Designing a minibinder for a bacterial DUF4375 domain-containing protein

Target sequence: MNFFLFLFLFQDNNSIDKIDVREMYQEATSNEKACVVLYELLKNDSTIDLFSSKSAFYGGALSLMANYSKNPLKKLMYTKQADQVLDQSVNMDPKNFDARTLRILFNSKVPSVFSNKSELKEDLYVFNQLNKSLSKTSIYNEWIISIINEVQTNPAP

Starting binder sequence: MSEETKEALLEFVLSFFGDGDDGVFDKEALREAIAEYREEEENDPDFESMKDIIELLEEILDE

Modelled complex:
């Protein structure tokens, strides 16, 4: 395979993977089988540590795996992994919309023993700045923004 | 991991096996959950080690 063909395949894969991952994540929130498919896809992606959005969706998939798991030890394991991966995704690109929104959902929905309230405050601040600068938003972005706004109007005590 | 964090994690896990009575919980169900987790951990090196928490749970089971 020549160098030009390699660059073309890399760019196509990256663009396609990002679009597919967002739609798969949205479906995974209500479909356990879809969640397992997304989890396995991202777990086996050798480029996961190179892209903040891929890491963020891997953290999101881990959060959902915790939610669907019936064994509390598996819930604990997946929750700890999600926390670590989401933190990594934000550190890779602090202005990444997917990383900030998915970590907001994590810290808003997990039991208090796992929730980082100072991260939540930081993430909401950055999210609000990113949201103001959006010139056009996707159906996915409108969906996740609506969930975050609902969490903000109905915060846990 | 701090002792406070370990205690909170233990309480979280045990809450899934209690029936709402003074620290009483389903020991057999907990043993089964530990066994299931260990089997999956052996087959998947990506499972994070829960050794510290599992050891504390096993100590509770022996009481």
């Amino acid at each position: 395979m020549n160098f030009f063909l390699f660059l073309f395949l890399f760019q196509d894969n990256n663009s396609i993977d990002k679009i597919d991952v967002r739609e798969m994540y949205q479906e995974a929130t209500s479909n356990e089988k879809a969640c397992v498919v997304l989890y396995e896809l991202l777990k086996n992606d050798s480029t996961i540590d190179l892209f903040s959005s891929k890491s963020a969706f891997y953290g999101g998939a881990l959060s959902l795996m915790a939610n669907y798991s019936k064994n509390p030890l598996k819930k604990l394991m997946y929750t700890k992994q999600a926390d670590q991966v989401l933190d990594q995704s934000v550190n890779m690109d602090p202005k990444n919309f997917d990383a900030r929104t998915l970590r907001i959902l994590f810290n808003s929905k997990v039991p208090s023993v796992f929730s980082n309230k100072s991260e939540l405050k930081e993430d909401l601040y950055v999210f609000n700045q990113l949201n103001k600068s959006l010139s056009k938003t996707s159906i996915y972005n409108e969906w996740i923004i609506s969930i975050i706004n609902e969490v903000q109007t109905n915060p846990a005590p | 991991m701090s002792e406070e964090t370990k205690e909170a994690l233990l309480e979280f896990v045990l809450s899934f096996f209690g029936d709402g009575d003074d620290g009483v919980f389903d020991k057999e169900a907990l043993r089964e959950a530990i066994a299931e987790y260990r089997e999956e951990e052996e087959n998947d090196p990506d499972f994070e080690s829960m050794k510290d928490i599992i050891e504390l749970l096993e100590e509770i089971l022996d009481e």

All structures and binding outcomes here come from computed models of the complex and were not measured.

Step 1. What does Ala33→Leu, in the binder's second helix, do to the starting design, our first parent?

Prediction: Binding is much weaker. Ala33 hydrogen-bonds through its backbone to target Asn71, whereas the leucine variant cannot be placed reliably on the target. Leucine has the same backbone, so its extra bulk may prevent that close approach.

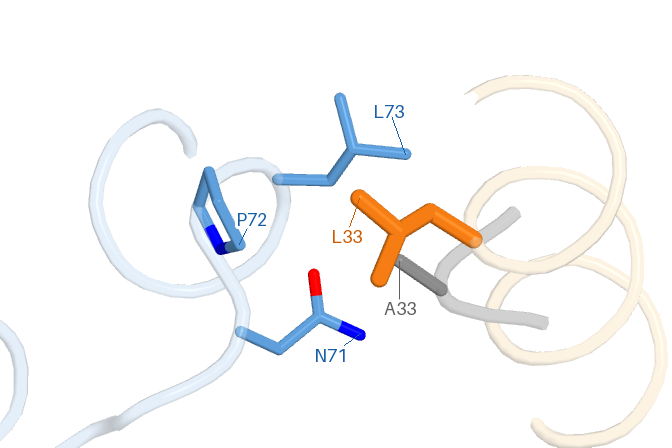
Binder edit Ala33→Leu beside target Asn71, Pro72 and Leu73, with the old side chain gray, the new one orange and target residues blue. These views use one predicted model apiece and draw its polar contacts as dashes; the discussion ignores those that don't recur across predictions.

Step 2. How does Phe17→Asn + Glu40→Ser, in the first and second helices, compare with the parent?

Prediction: The variant binds far more weakly. Phe17 lay against target Pro72 and Glu40 formed a salt bridge with target Lys74, but neither smaller, neutral replacement keeps a lasting contact. The binder shifts and loses its hydrogen bonds to target Asn71. Either edit could be responsible.

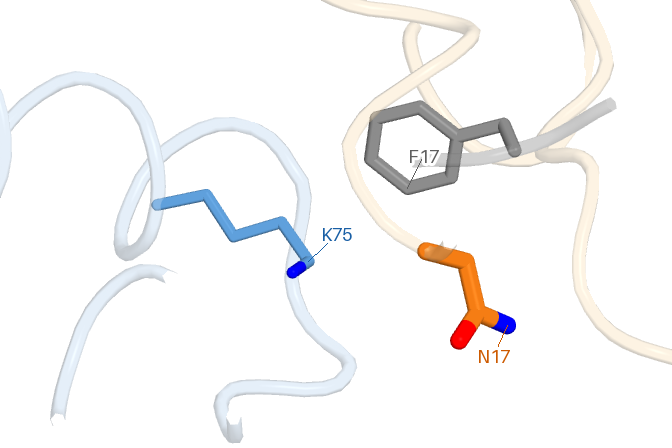
Phe17→Asn with target Lys75, the old binder superimposed on the new pose.

Step 3. What follows from Ala8→Leu + Glu36→Lys, also in the first and second helices?

Prediction: Binding weakens greatly. The parent's Ala8 touches target Val113 and its Glu36 hydrogen-bonds to target Asn71. One edit adds bulk and the other reverses a charge, but the variant has no dependable pose to show which matters.

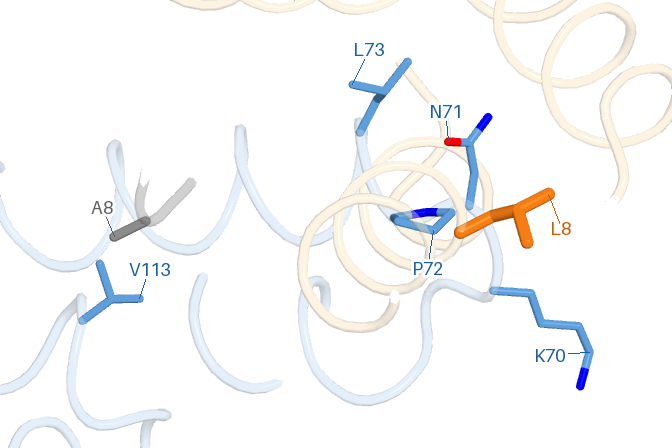
Ala8→Leu with target Val113 and Lys70 through Leu73, the variant superimposed on the parent's pose.

Step 4. What happens with two aromatic edits, Leu9→Trp + Ile34→Tyr?

Prediction: Binding is about the same. In the first helix, Trp9 keeps leucine's contacts with target Leu76 and Phe114 and also reaches Lys80. In the second, Tyr34 meets target Leu73 as isoleucine did. Binder Glu41 gains a salt bridge to target Lys74, while hydrogen bonds to target Asn71 and Gln81 are lost, so gains and losses may cancel. The parent stays.

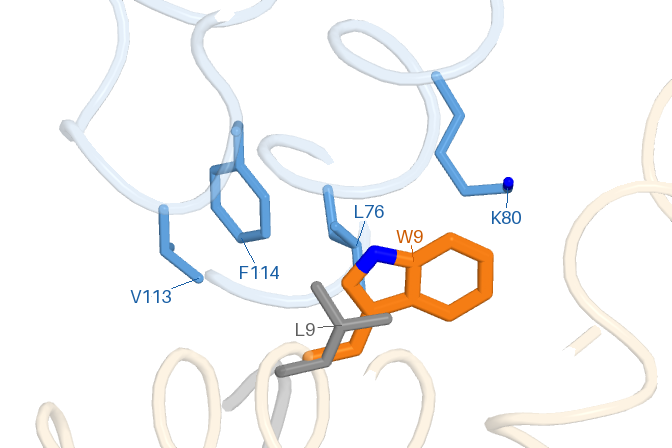
Leu9→Trp with target Leu76, Lys80, Val113 and Phe114.

Step 5. How does the binder fare with Val24→Asn + Tyr37→Phe, in a loop and the second helix?

Prediction: It binds more tightly, and this variant becomes the parent. Neither loop residue has a stable target contact. Phe37, like tyrosine, rests on target Leu73, Lys74 and Met77, and shedding the hydroxyl may suit that largely nonpolar patch. Nearby, binder Glu41 gains contact with Met77 as Phe47 loses it. The edits arrive together, so neither can take the credit.

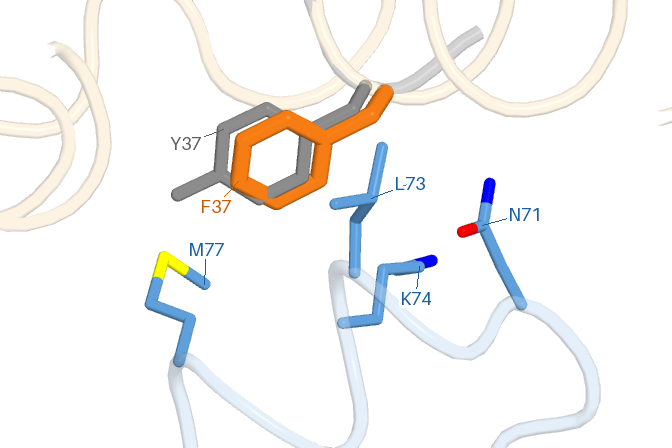
Tyr37→Phe with target Asn71, Leu73, Lys74 and Met77.

Step 6. What is the effect of Leu9→Glu in the first helix?

Prediction: Binding is stronger, and the edit is carried forward. In the parent, Leu9 touches only target Phe114. Glutamate keeps that contact, reaches target Leu76 and Lys80, and forms a salt bridge with the lysine. Its carbon stem can lie on nonpolar surface while its tip pairs with a positive charge, a likely source of the gain. Binder Phe12 also picks up target Lys75 and Leu76.

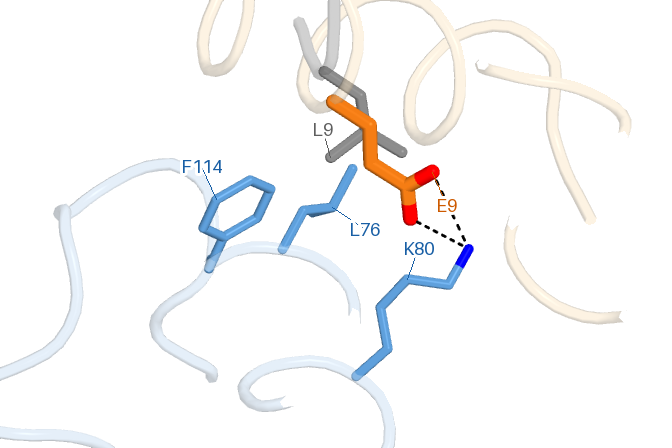
Leu9→Glu with target Leu76, Lys80 and Phe114.

Step 7. What does Ala33→Phe do in the second helix?

Prediction: The variant binds much more weakly. The ring touches target Asn71, Pro72 and Leu73, but the backbone hydrogen bond to Asn71 disappears. Binder Ile34, Glu41 and Asp44 also lose their links to target Leu73, Met77 and Lys43, respectively. As with leucine, a large side chain here seems to keep the helix from seating, despite making contacts of its own.

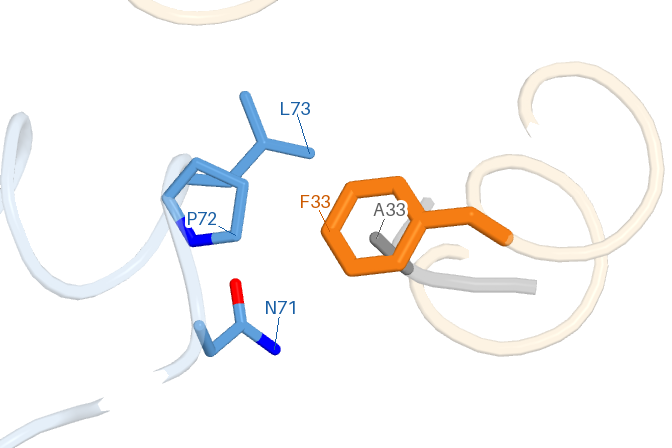
Ala33→Phe with target Asn71, Pro72 and Leu73.

Step 8. How does Glu11→Asp, in the first helix, affect binding?

Prediction: There is no appreciable change, and the parent stays. The edit shortens the side chain but preserves its charge, and neither residue makes a lasting contact with the target.

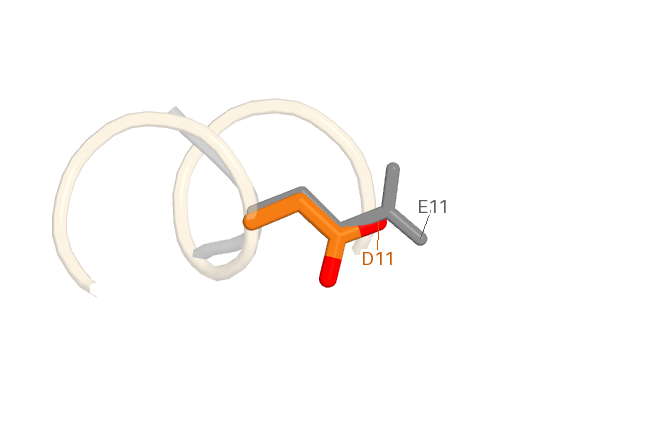
Glu11→Asp, with no target residue near enough to draw.

Step 9. What comes of Phe17→Ser + Glu41→Phe, in the first and second helices?

Prediction: Binding strengthens, and both edits enter the parent. Ser17 only grazes target Pro72, where phenylalanine had rested. Phe41 gives up glutamate's salt bridge to target Lys74 and lies against Lys74 and Met77, whose long, flexible side chains can accommodate a ring. Binder Glu11, Phe12 and Phe16 gain contacts with target Val113, Thr79 and Pro111, respectively, though Asp44 loses its salt bridge to target Lys43.

The new ring is a plausible contributor, but it is not tested alone. A ring at position 17 is evidently dispensable here, which casts some suspicion on Glu40→Ser in step 2.

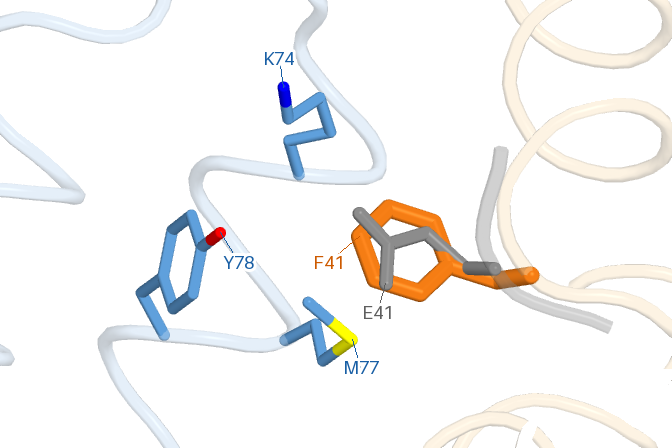
Glu41→Phe with target Lys74, Met77 and Tyr78.

Step 10. How does Ala8→Met + Phe12→Asp, both in the first helix, compare with the parent?

Prediction: Binding is far weaker. Phe12 spans target Lys75, Leu76, Thr79, Pro111 and Phe114, whereas aspartate retains only Phe114. Ala8 merely brushed target Val113 and Phe114, and Met8 finds no lasting contact. Putting a short, charged group on a mostly nonpolar surface is the likelier cause, although the edits are not separated.

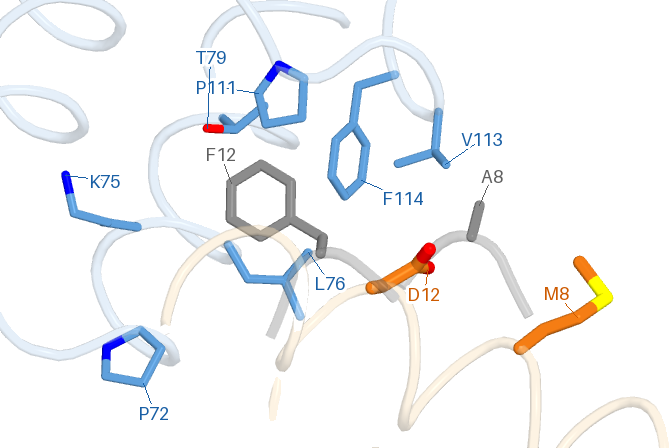
Phe12→Asp + Ala8→Met with target residues including Lys75, Leu76, Thr79, Pro111 and Phe114.

Step 11. What happens with Glu9→Leu + Glu11→Asn in the first helix?

Prediction: The variant binds far less tightly. Leu9 keeps none of glutamate's contacts, including the salt bridge to target Lys80, and Asn11 loses target Val113. Binder Phe12 and Val13 also part from target Lys75 and Leu76, respectively, suggesting a looser helix. This agrees with step 6, though Asn11 may contribute.

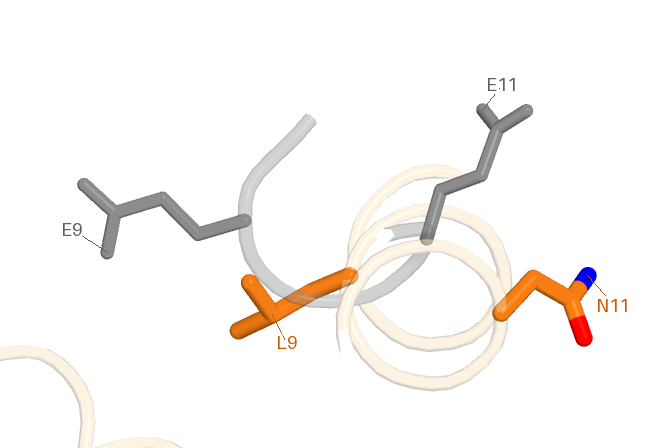
Glu9→Leu + Glu11→Asn, the old binder superimposed on the new pose, with no target residue near enough to draw.

Step 12. What is the effect of Ala33→Ser + Leu57→Met, in the second and third helices?

Prediction: Binding holds roughly level, so the parent stays. Serine preserves alanine's backbone hydrogen bond to target Asn71 and its contact with Pro72, probably because it is nearly as small. Met57 rests more fully on target Leu73 than leucine did, with no evident benefit.

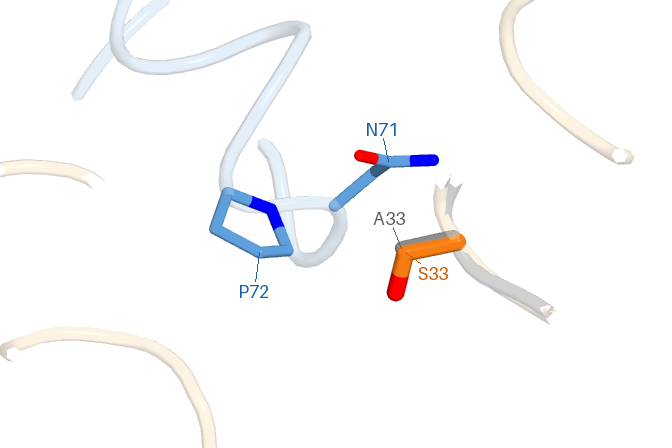
Ala33→Ser with target Asn71 and Pro72.

Step 13. How does the binder respond to Ala8→Lys + Glu40→Gln, in the first and second helices?

Prediction: It binds about as tightly as before, and neither edit is kept. Lys8 lies against target Val113, which alanine only brushed, so a long side chain can fit here. Gln40 replaces the salt bridge to target Lys74 with a hydrogen bond, and binder Glu36 regains one to target Asn71. A neutral polar partner for Lys74 appears sufficient in this combination.

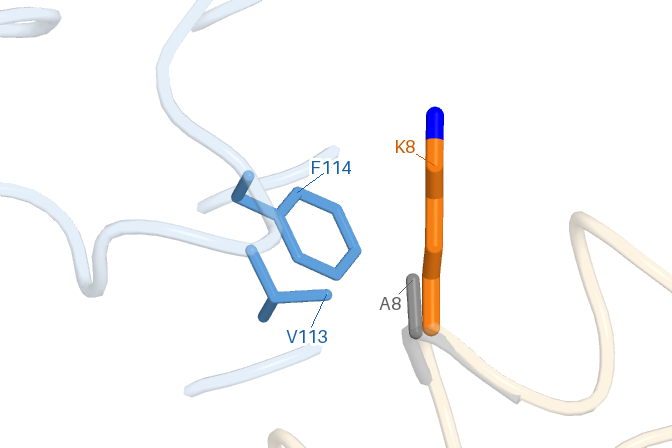
Ala8→Lys with target Val113 and Phe114.

Step 14. What does Ala33→Gly do in the second helix?

Prediction: Binding is essentially unchanged, and the parent stays. Without the methyl group, contact with target Pro72 is lost, but the backbone hydrogen bond to Asn71 survives. Together with the serine, leucine and phenylalanine variants, this suggests that position 33 mainly needs to let the backbone come close.

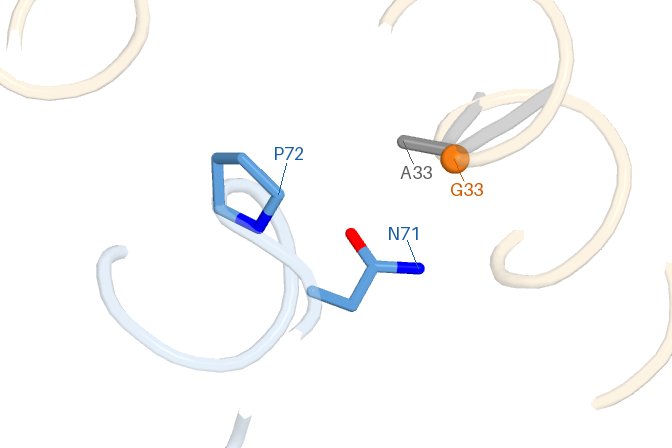
Ala33→Gly with target Asn71 and Pro72.

Step 15. What follows from Glu9→Leu + Ile53→Val, in the first and third helices?

Prediction: Binding is much weaker. Val53 still meets target Leu76, as isoleucine did. Leu9 again loses glutamate's contacts with target Leu76, Lys80 and Phe114, and binder Phe12 slips off target Thr79. The edit shared with step 11, whose reverse helped on its own in step 6, is the probable cause.

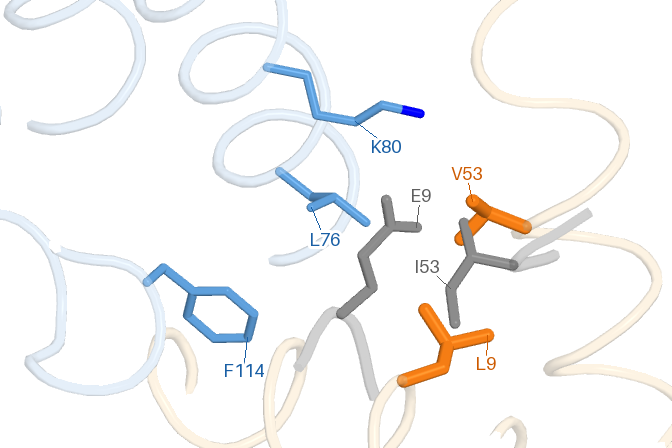
Glu9→Leu + Ile53→Val with target Leu76, Lys80 and Phe114.

Step 16. How does Glu11→Ile + Ile34→Val, in the first and second helices, compare with the parent?

Prediction: The two bind about equally, so the parent stays. Ile11 only skims target Val113, which glutamate lay against. Val34 keeps isoleucine's contact with target Leu73, and binder Ile54 joins it there. Since tyrosine also maintained this contact, position 34 seems to accept a range of sizes.

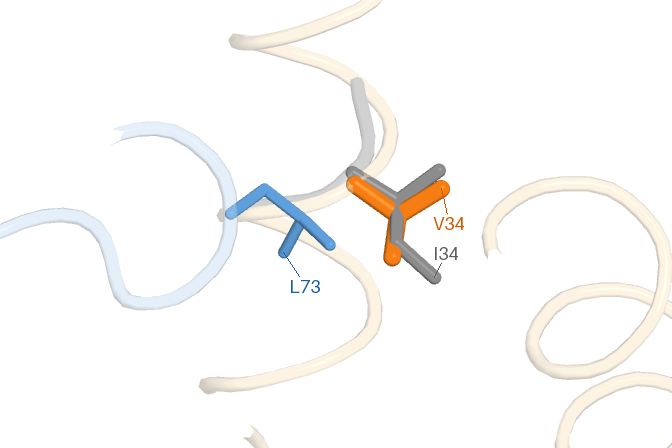
Ile34→Val with target Leu73.

Step 17. What happens with Glu11→Asp + Phe12→Leu in the first helix?

Prediction: The variant binds more weakly and is set aside. Asp11 makes only slight contact with target Val113. Leu12 keeps target Leu76, Pro111 and Phe114 but misses Lys75 and Thr79. Glu11→Asp alone was neutral in an earlier parent, so the missing ring is the likelier cause. Leucine is suitably nonpolar but appears too small to cover the site.

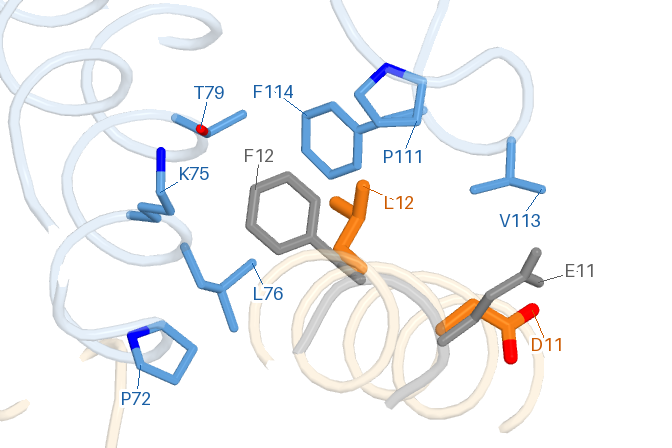
Phe12→Leu + Glu11→Asp with target residues including Lys75, Leu76, Thr79, Pro111, Val113 and Phe114.

The best design overall is the one from step 9, carrying Leu9→Glu + Phe17→Ser + Val24→Asn + Tyr37→Phe + Glu41→Phe. It is predicted to bind far more tightly than the starting design, and its interface is modelled with confidence.

Its sequence is: MSEETKEAELEFVLSFSGDGDDGNFDKEALREAIAEFREEFENDPDFESMKDIIELLEEILDE

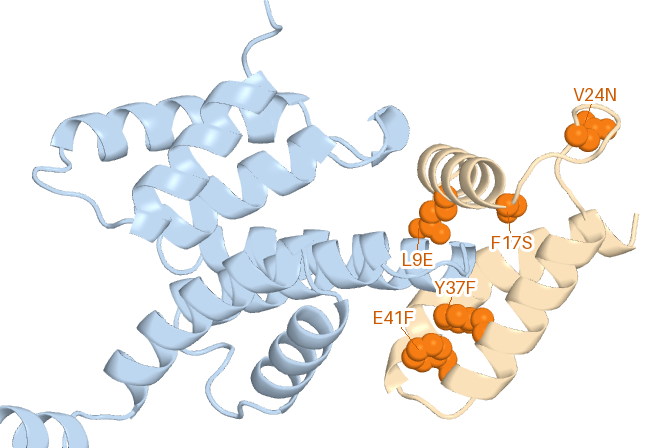
The whole final complex, with the target pale blue, the binder pale orange and side chains that differ from the start as orange spheres.

The predictions favor a binder that covers the target's helical stretch from Pro72 to Gln81, along with Pro111, Val113 and Phe114, using a nonpolar center and polar partners at the edges. In the binder's first helix, that means a broad ring at position 12, with Val13 and Phe16 over target Pro72. It also means glutamate at position 9 to pair with target Lys80, the only edit that improves predicted binding when tested alone.

In the second helix, the favored design has a small residue at 33, so the backbone can reach target Asn71, and nonpolar contact from 34 to target Leu73. Phenylalanines at 37 and 41 lie over target Lys74 and Met77, although each arrived with another edit. Position 40 offers Lys74 a long polar partner, glutamate or glutamine. Along the third helix, Met50 and Ile53 cover target Leu76, while Asp46 and Ser49 hydrogen-bond to target Gln81 and Lys80, though none of these is tested alone.

The predictions argue against bulk at position 33, leucine in place of Glu9, and a smaller or charged replacement for Phe12. They also show that added contacts need not strengthen modelled binding, especially when existing ones are lost in exchange.